The target is a GntR-family transcriptional regulator from Eubacteriales.

Target sequence, possibly a single domain of the protein: MIQINYRDSRPIYEQIKDGIRKLIVQGIMESNEKLPSVRELATSLTINPNTIQRAYRELEAEGYVYTVKGKGCFVAGIPEENSARKSELLKQVADISEELKFMGTKKEDIFAVIDKVWNSK

Starting antibody Fv, with each chain numbered sequentially: VH: QVQLQQSGPEDVKPGASVKISCKASGYSIKRYPYLWNWVKQSPGKGLEWLAHIDVLGEPYYNPSLKSRATLTVDKSSSTVYLELRSLTSEDSSVYYCARTVYSLTTEETSYWGQGTTVTVSS VL: DIVMTQTPSSLPVSLGDQASISCRSSQSLLDDFGDTDLEWYLQKPGQSPKLLIYKASNRASGVPDRFSGSGSGTDFTLKISRVEAEDLGIYYCFQNYDLVFTFGAGTKLELK

The two are predicted to dock like this:
């Protein structure tokens, strides 16, 4: 379920991307599951279809969805094709870790957070 | 590059069936799912789209086939098959397979087989 | 089914001429993603068709820039700025907007 927060500093199209990506990463939307049409989602959220179109294009570029001509947009499988997205995410981990290190966070505390993610299946 | 190799020519009698194959080979591209198409070209005439099938095995057919066709995909061999049944002389044509990769954000690509000649004669 | 109407059926040219081929669809080809689902193909004698233009105006890889596609909605045009001998053959417009795809009848580009 995707919710738009109009008081959020993020553009609406980014909120849509983040919401869909979260559903995929958490396994709530399964591989090869069909996404709502742009028209359906725009109507449901009462927003401009162009905003949904942008979100879907960017999700495809990140490798989270794929498109079948005449049929619509679908959840992609886990992406070995997404090496650029993985590199971007690893860079963000490095940046976050540097800031935490500056703040005096112990390496063990960061590892505990990571372990929680890997063990939460 | 991906290459599509189709099965050889078919000479058959009216009422028979044929099963044409189209095999993809060469460098594998998994970036975006693709759609297999079959296209008919009668002698001296234009192109007629017949059917497509996606990576999930979901086919769609031109109504002009009148339920005489079946598309199948063998993913393990990267081969698509078109079976045509109850052939008449009007089915005498060159049959092309084509594999297309569609994207919202990147270049579309289209690879075509060499064509398979089917001749239906009494 | 979406009907694709190509004109002309035959287009005689001299080398170096500009050529223009028209295609009309029986309904809009603007899809849910904001793309126009119109393609142009060239079939040279004895060869399989080759993609020239996708999404109405984007040149496929390896297609010379003398080819341009334009149009929206239901009216589409393929232009060749200066015809070369290798451009001769039959041009087809093609729609892949819905689950049933269709070709136009073709336009034969040939020497006068």
């Amino acid at each position: 379920m995707i919710q738009i927060n109009y008081r959020d500093s993020r553009p609406i199209y980014e909120q849509i991307k983040d919401g869909i990506r979260k559903l995929i990463v958490q396994g709530i939307m399964e591989s090869n599951e069909k996404l709502p049409s742009v028209r359906e989602l725009a109507t449901s959220l009462t927003i401009n279809p162009n905003t949904i179109q942008r979100a879907y294009r960017e999700l495809e570029a990140e490798g989270y969805v794929y498109t079948v001509k005449g049929k619509g947009c679908f959840v992609a499988g886990i992406p070995e094709e997404n090496s650029a997205r993985k590199s971007e995410l690893l860079k963000q981990v490095a940046d976050i870790s540097e800031e935490l290190k500056f703040m005096g966070t112990k390496k063990e505390d960061i590892f505990a957070v990571i372990d929680k993610v890997w063990n939460s299946k | 590059q991906v290459q599509l190799q189709q099965s050889g020519p078919e000479d058959v009698k009216p009422g028979a069936s044929v099963k044409i194959s189209c095999k993809a080979s060469g460098y594998s591209i998994k970036r975006y799912p693709y759609l297999w198409n079959w296209v008919k070209q009668s002698p001296g005439k234009g192109l007629e789209w017949l059917a497509h099938i996606d990576v999930l095995g979901e086919p769609y057919y031109n109504p002009s086939l009148k339920s005489r066709a079946t598309l199948t995909v063998d993913k393990s061999s990267s081969t698509v098959y078109l079976e045509l049944r109850s052939l008449t002389s009007e089915d005498s044509s060159v049959y092309y397979c084509a594999r297309t990769v569609y994207s919202l954000t990147t270049e579309e690509t289209s690879y075509w087989g060499q064509g398979t000649t089917v001749t239906v004669s009494s | 089914d979406i009907v694709m109407t190509q004109t002309p059926s035959s287009l005689p040219v001299s080398l170096g001429d500009q050529a223009s081929i028209s295609c009309r669809s029986s309904q809009s080809l603007l899809d849910d993603f904001g793309d126009t689902d119109l393609e142009w193909y060239l079939q040279k004698p004895g060869q399989s068709p080759k993609l020239l233009i996708y999404k109405a105006s984007n040149r496929a890889s390896g297609v010379p820039d003398r080819f341009s596609g334009s149009g929206s909605g239901t009216d589409f045009t393929l232009k060749i700025s200066r015809v070369e001998a290798e451009d001769l053959g039959i041009y087809y417009c093609f729609q892949n907007y819905d689950l049933v795809f269709t070709f136009g009848a073709g336009t034969k580009l040939e020497l006068k």

Every structure and every effect on binding described here comes from computation, and none has been measured in an experiment.

The first variant combines heavy-chain Leu104→Gln and Thr105→Phe, and computed binding goes down sharply. In the starting design, these CDR-H3 residues lie against a target helix. Leu104 packs on the target's Tyr56, Arg57 and Glu60 and on Thr67 in a nearby strand, while Thr105 touches Arg57 and hydrogen-bonds to Glu60. The variant cannot be placed on the target reliably, so its contacts are unknown. Glutamine makes a packing position polar and phenylalanine replaces a small hydrogen-bonding side chain with a ring, so either could be responsible. The starting design remains the incumbent, the best design so far.

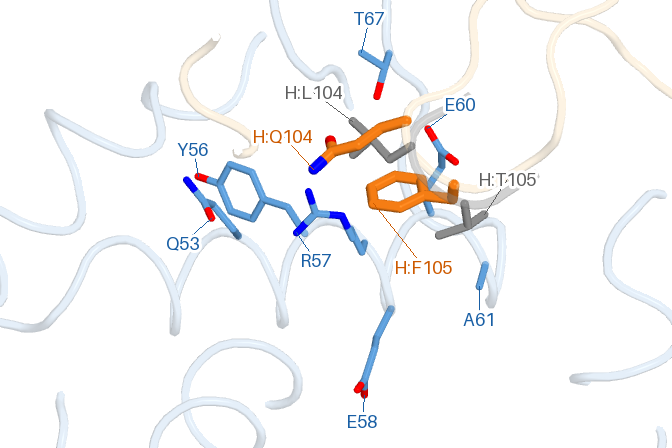
Heavy-chain Leu104→Gln and Thr105→Phe, overlaid on the earlier pose near target Tyr56, Arg57, Glu60 and Thr67, with old side chains in gray, new ones in orange and target residues in blue. Throughout, dashed lines are the polar contacts of just the one model drawn; only those that persist from model to model count as bonds in the text.

Light-chain Phe33→Tyr leaves predicted binding about the same. This CDR-L1 ring sits among the target's Val38, Tyr56, Thr67, Gly72 and Cys73. Tyrosine gains a hydrogen bond to the Cys73 backbone but gives up the packing on Thr67 and Gly72. The gain and loss seem to cancel, and the incumbent keeps its phenylalanine.

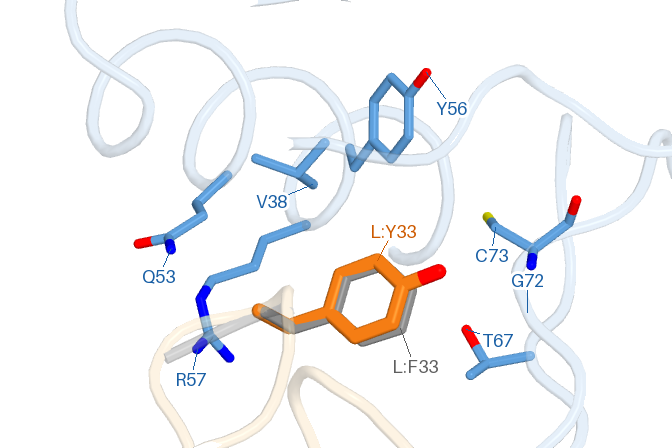
Light-chain Phe33→Tyr among target Val38, Tyr56, Thr67, Gly72 and Cys73.

With heavy-chain Leu56→Arg and light-chain Asp98→Leu together, the predicted effect is neutral. In CDR-H2, Arg56 keeps leucine's contact with target Asn32 and also reaches Phe74, but it brings a positive charge close to the target's Lys71. In CDR-L3, Asp98 has no consistent contact, and its replacement only grazes target Gly70. Charge repulsion may offset the little extra packing. Neither mutation is kept.

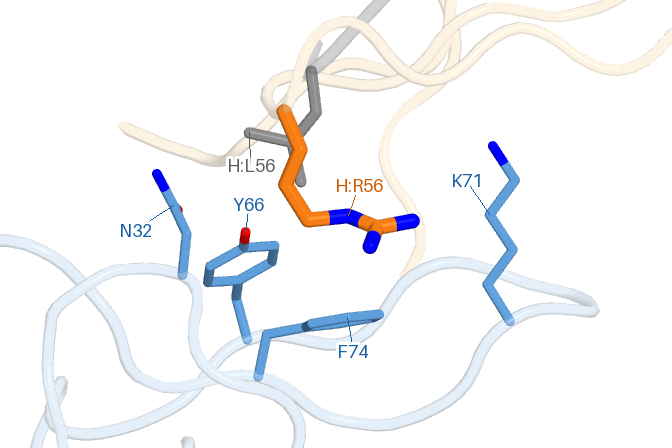
Heavy-chain Leu56→Arg beside target Asn32, Lys71 and Phe74.

Pairing heavy-chain Tyr60→Trp with heavy-chain Leu104→Pro makes predicted binding much weaker. Tyr60 normally packs on target Lys71, and Leu104 adds a backbone hydrogen bond with target Glu60 to its own packing. No trustworthy pose emerges for the variant. Proline lacks a backbone NH and restricts the loop's shape, while tryptophan needs more room than tyrosine, but their effects cannot be separated. The incumbent stands.

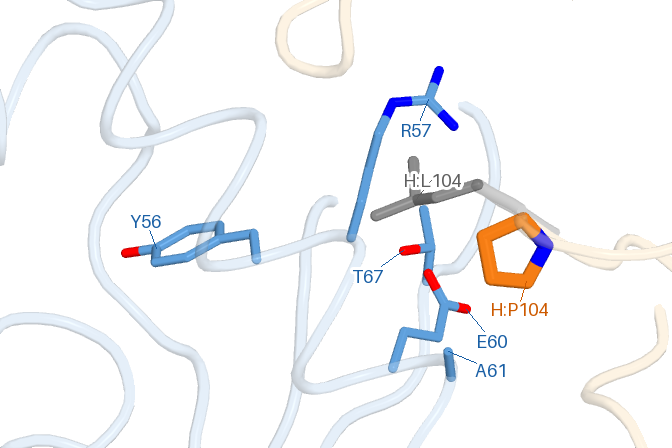
Heavy-chain Leu104→Pro near target Tyr56, Arg57, Glu60 and Thr67.

For heavy-chain Leu104→Asp with light-chain Asn96→Ser, the predicted effect is strongly negative. Again the model finds no convincing placement. Aspartate would put a negative charge beside target Glu60 and remove leucine's nonpolar surface, and serine may be too short to pack on target Lys69 as Asn96 does. Both are discarded. Losing Leu104 is common to every variant so far with an uncertain pose, which suggests that it anchors the loop, although it has never changed alone.

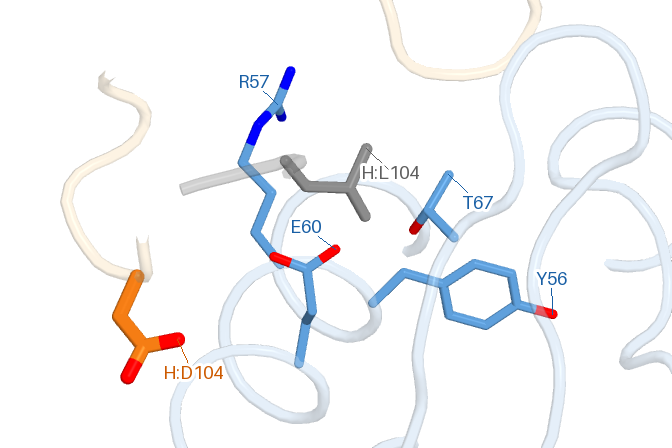
Heavy-chain Leu104→Asp, superimposed on the earlier pose near target Tyr56, Arg57, Glu60 and Thr67.

Heavy-chain Tyr32→Arg comes next, and computed binding goes up. Neither side chain makes a steady target contact from this CDR-H1 position in these models. The differences lie elsewhere: heavy-chain Asp54 now packs on target Val68 and heavy-chain Leu56 on target Phe74, while heavy-chain Glu108 loses its salt bridge to target Lys69. CDR-H2 may be settling more closely onto the target's strands, but the contacts do not show how arginine would cause that. This variant becomes the incumbent.

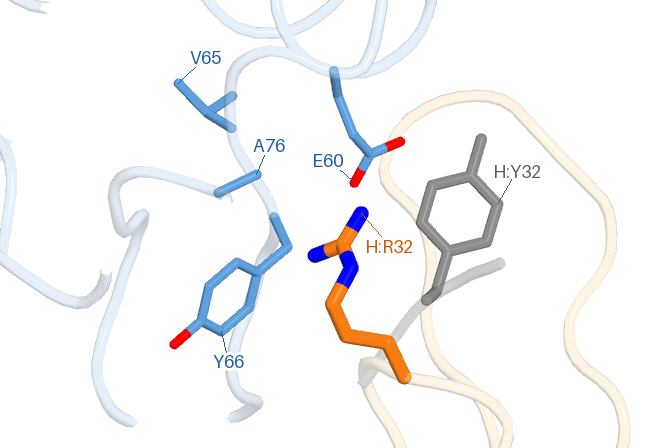
Heavy-chain Tyr32→Arg with target Glu60, Val65, Tyr66 and Ala76.

When heavy-chain Leu104→Phe is combined with light-chain Asn96→Asp, predicted binding is far weaker. Asp96 keeps the packing on target Lys69 and adds a salt bridge to it, which looks favorable in itself. Phe104, however, loses the contact with target Tyr56 and the backbone hydrogen bond to Arg57, and neighboring heavy-chain Thr105 loses its hydrogen bond to target Glu60. A plausible reading is that the ring fits poorly and displaces CDR-H3, so being hydrophobic may not be enough here. The pair is not carried forward.

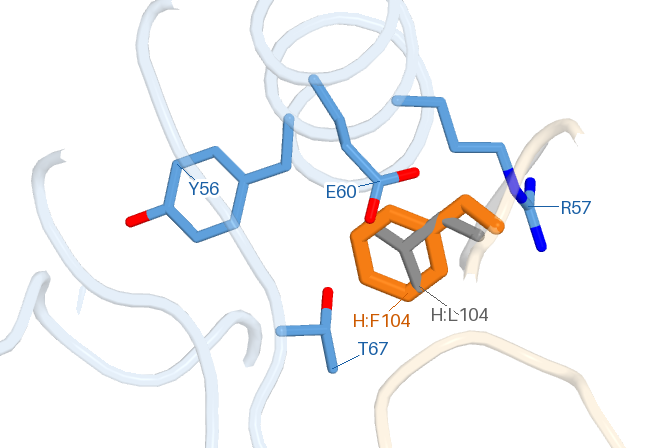
Heavy-chain Leu104→Phe beside target Tyr56, Arg57, Glu60 and Thr67.

Light-chain Leu99→Phe on its own has a negative predicted effect. Both side chains pack from CDR-L3 onto the target's Gly70 and Lys71, so the contacts do not explain the drop. The larger ring finds no new partner, and the incumbent retains leucine.

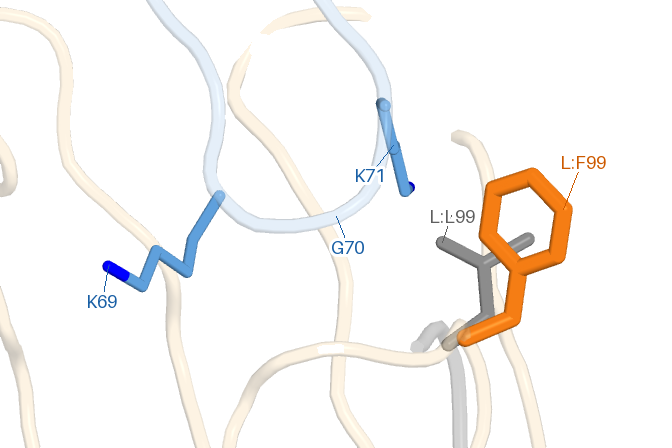
Light-chain Leu99→Phe next to target Lys69, Gly70 and Lys71.

Computed binding goes down steeply with heavy-chain Tyr102→Val and Ser103→Phe. In the starting interface, Tyr102 packs on target Lys69 and Ser103 hydrogen-bonds to target Glu60. The variant's pose is too uncertain to interpret. Valine has much less reach than tyrosine, and phenylalanine adds bulk while removing serine's hydroxyl, so either could unsettle CDR-H3. Both mutations are dropped.

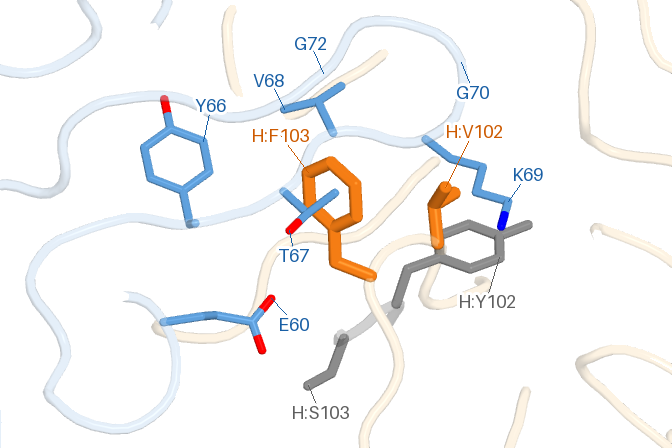
Heavy-chain Tyr102→Val and Ser103→Phe, overlaid on the earlier pose near target Glu60, Thr67, Val68 and Lys69.

Light-chain Phe33→Tyr is tried again, now alongside heavy-chain Arg32, and predicted binding is weaker. Tyrosine forms the same hydrogen bond to the target's Cys73 backbone and here gains contact with Tyr56, but it again loses Gly72. That close approach to glycine may be worth at least as much as the new bond, though the contacts do not settle why the earlier tie becomes a loss. The incumbent is unchanged.

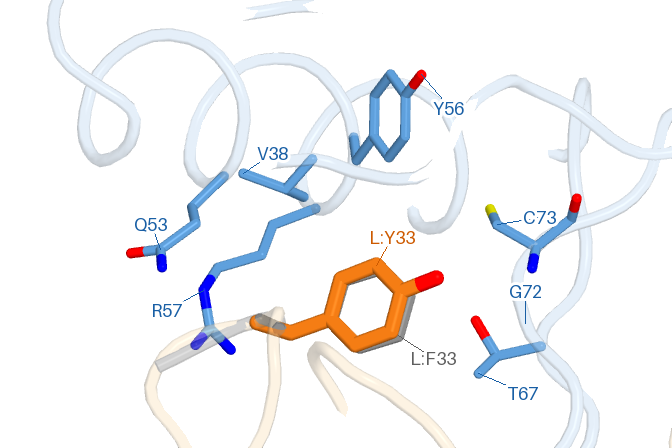
Light-chain Phe33→Tyr with target Val38, Tyr56, Gly72 and Cys73.

The predicted effect of heavy-chain Ile29→Ser plus Pro33→Ser is positive. Position 29 has no lasting contact with the target before or after. At position 33, proline's packing on target Tyr66 gives way to hydrogen bonds with both the backbone and side chain of target Thr67. A small polar residue suits a strand with such groups exposed, so Ser33 is the likelier contributor, although Ser29 could act through the shape of CDR-H1. Both serines enter the new incumbent.

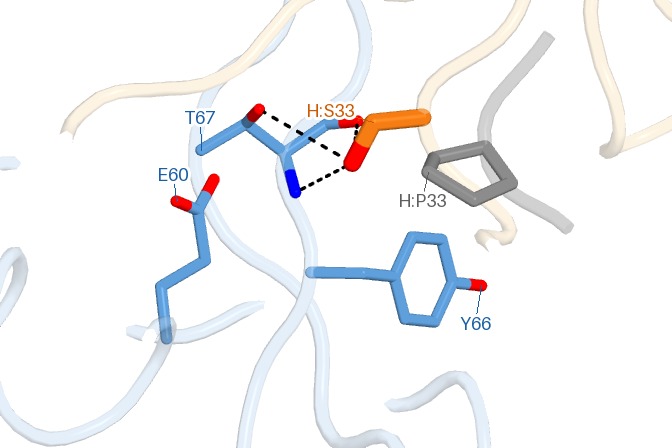
Heavy-chain Pro33→Ser beside target Glu60, Tyr66 and Thr67.

Heavy-chain Ser33→Asn together with light-chain Phe33→Gly leaves predicted binding much weaker. Asn33 only brushes target Thr67, without serine's hydrogen bonds. Gly33 keeps the backbone hydrogen bond to target Arg57 but has no side chain to pack on Val38, Gly72 or Cys73. Heavy-chain Leu56 also loses contact with target Val68. With both polar and nonpolar contacts gone, the cost cannot be assigned to one mutation, and the incumbent stays.

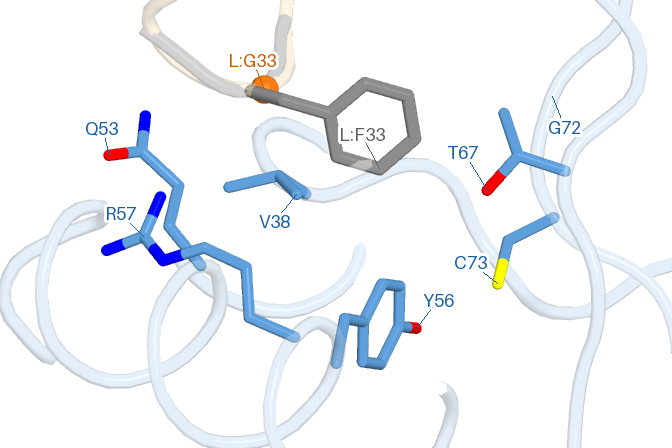
Light-chain Phe33→Gly among target Val38, Tyr56, Arg57, Gly72 and Cys73.

With light-chain Asp32→Glu and Asn96→Asp, predicted binding is stronger. The longer Glu32 in CDR-L1 keeps hydrogen bonds to the target's Val38 backbone and Gln53, loses the one to the Arg39 backbone and adds packing on Ser37. Asp96 again forms a salt bridge with target Lys69. Elsewhere, heavy-chain Tyr102 gains a hydrogen bond to the Lys69 backbone and light-chain Phe33 regains target Tyr56 and Thr67, while heavy-chain Leu104 loses Tyr56.

The charge pairing is an attractive explanation, but neither mutation is isolated. Finding Asp96 in an improved design does point to Phe104 as the more probable problem in their earlier pairing. This variant takes over as the incumbent.

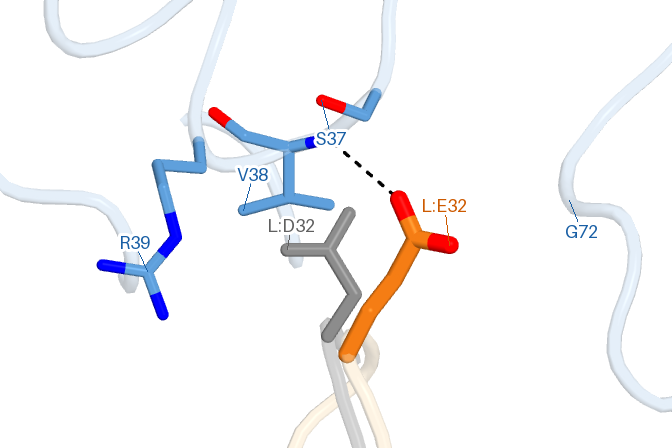
Light-chain Asp32→Glu near target Ser37, Val38 and Arg39.

On this new background, light-chain Phe33→Tyr makes computed binding go down. Tyrosine again bonds to the target's Cys73 backbone, but the packing on Tyr56, Thr67 and Gly72 disappears, as does the hydrogen bond from heavy-chain Tyr102 to the target's Lys69 backbone. Accommodating the hydroxyl seems to move the ring out of a snug position. The incumbent keeps Phe33.

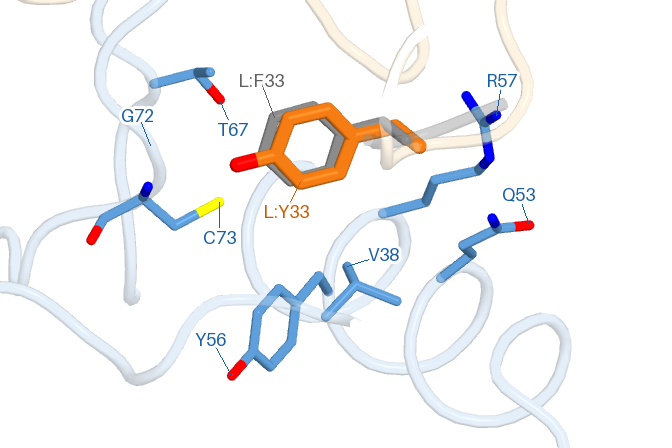
Light-chain Phe33→Tyr with target Val38, Tyr56, Thr67, Gly72 and Cys73.

Combining heavy-chain Leu56→Phe with light-chain Phe33→Tyr has a large negative predicted effect. Phe56 keeps target Val68 and Phe74 and adds Tyr66, whereas Tyr33 retains its hydrogen bonds but packs only on target Val38. Heavy-chain residues 102, 104 and 105 pick up some contacts. Against that, heavy-chain Ser33 and Tyr102 lose their hydrogen bonds to the target's backbone, and heavy-chain Asp54 loses target Val68. Since the drop exceeds that of Tyr33 alone, Phe56 appears to add to the cost in this setting, perhaps by shifting the neighboring loops. Neither mutation is adopted.

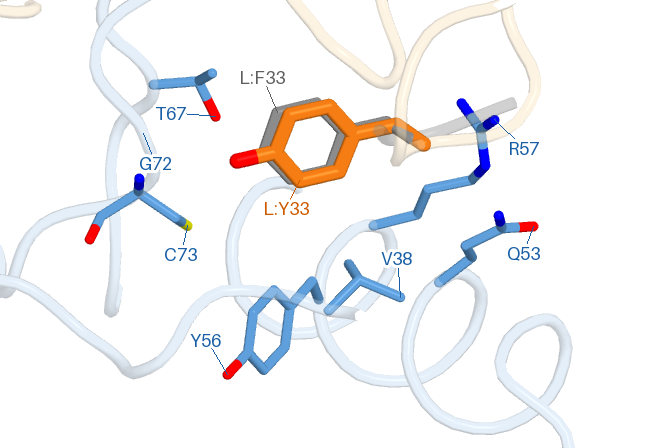
Light-chain Phe33→Tyr near target Val38, Tyr56, Arg57 and Cys73.

The best design overall carries heavy-chain Ile29→Ser, Tyr32→Arg and Pro33→Ser with light-chain Asp32→Glu and Asn96→Asp. Its predicted binding is far stronger than the starting design's, and its interface is modelled with confidence. In this model heavy-chain Arg32 does reach the target, packing on Tyr66 and Ala76 and hydrogen-bonding to Asn32 and the Ala76 backbone.

Final sequence: VH: QVQLQQSGPEDVKPGASVKISCKASGYSSKRRSYLWNWVKQSPGKGLEWLAHIDVLGEPYYNPSLKSRATLTVDKSSSTVYLELRSLTSEDSSVYYCARTVYSLTTEETSYWGQGTTVTVSS VL: DIVMTQTPSSLPVSLGDQASISCRSSQSLLDEFGDTDLEWYLQKPGQSPKLLIYKASNRASGVPDRFSGSGSGTDFTLKISRVEAEDLGIYYCFQDYDLVFTFGAGTKLELK

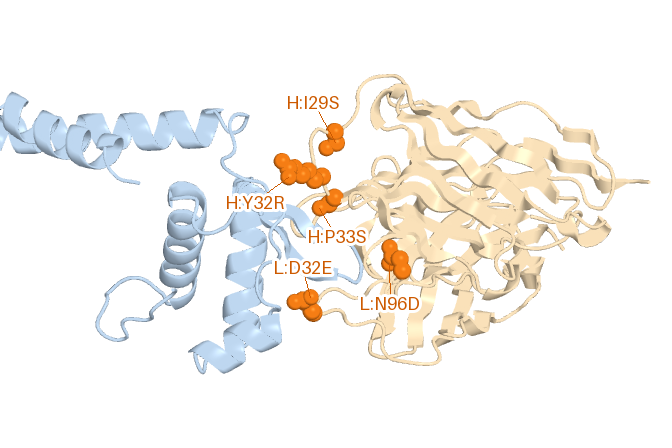
The final complex, with the target in pale blue, the binder in pale orange and side chains that differ from the start as orange spheres.

For this target, the predictions favor closely fitted nonpolar side chains at heavy-chain 104 and light-chain 33: leucine against the target's Arg57, Glu60 and Thr67, and phenylalanine among its Val38, Tyr56, Thr67, Gly72 and Cys73. Around them, they favor small hydroxyl residues, with heavy-chain Ser103 and Thr105 bonding to target Glu60 and heavy-chain Ser33 to target Thr67. Heavy-chain Tyr102 covers target Val68 and Lys69, heavy-chain Arg32 lies against target Tyr66, and light-chain Glu32 meets target Ser37 and Val38.

The target's basic residues are matched by acids in the best design: light-chain Asp37 and Asp96 for Lys69, heavy-chain Asp54 and Glu58 for Lys71, and light-chain Asp35 for Arg57. The predictions argue against disturbing heavy-chain 102 to 105, although that evidence comes entirely from paired mutations. They also favor keeping leucine over phenylalanine at light-chain 99 and probably heavy-chain 56, and avoiding tyrosine at light-chain 33, where an extra hydrogen bond never improves computed binding.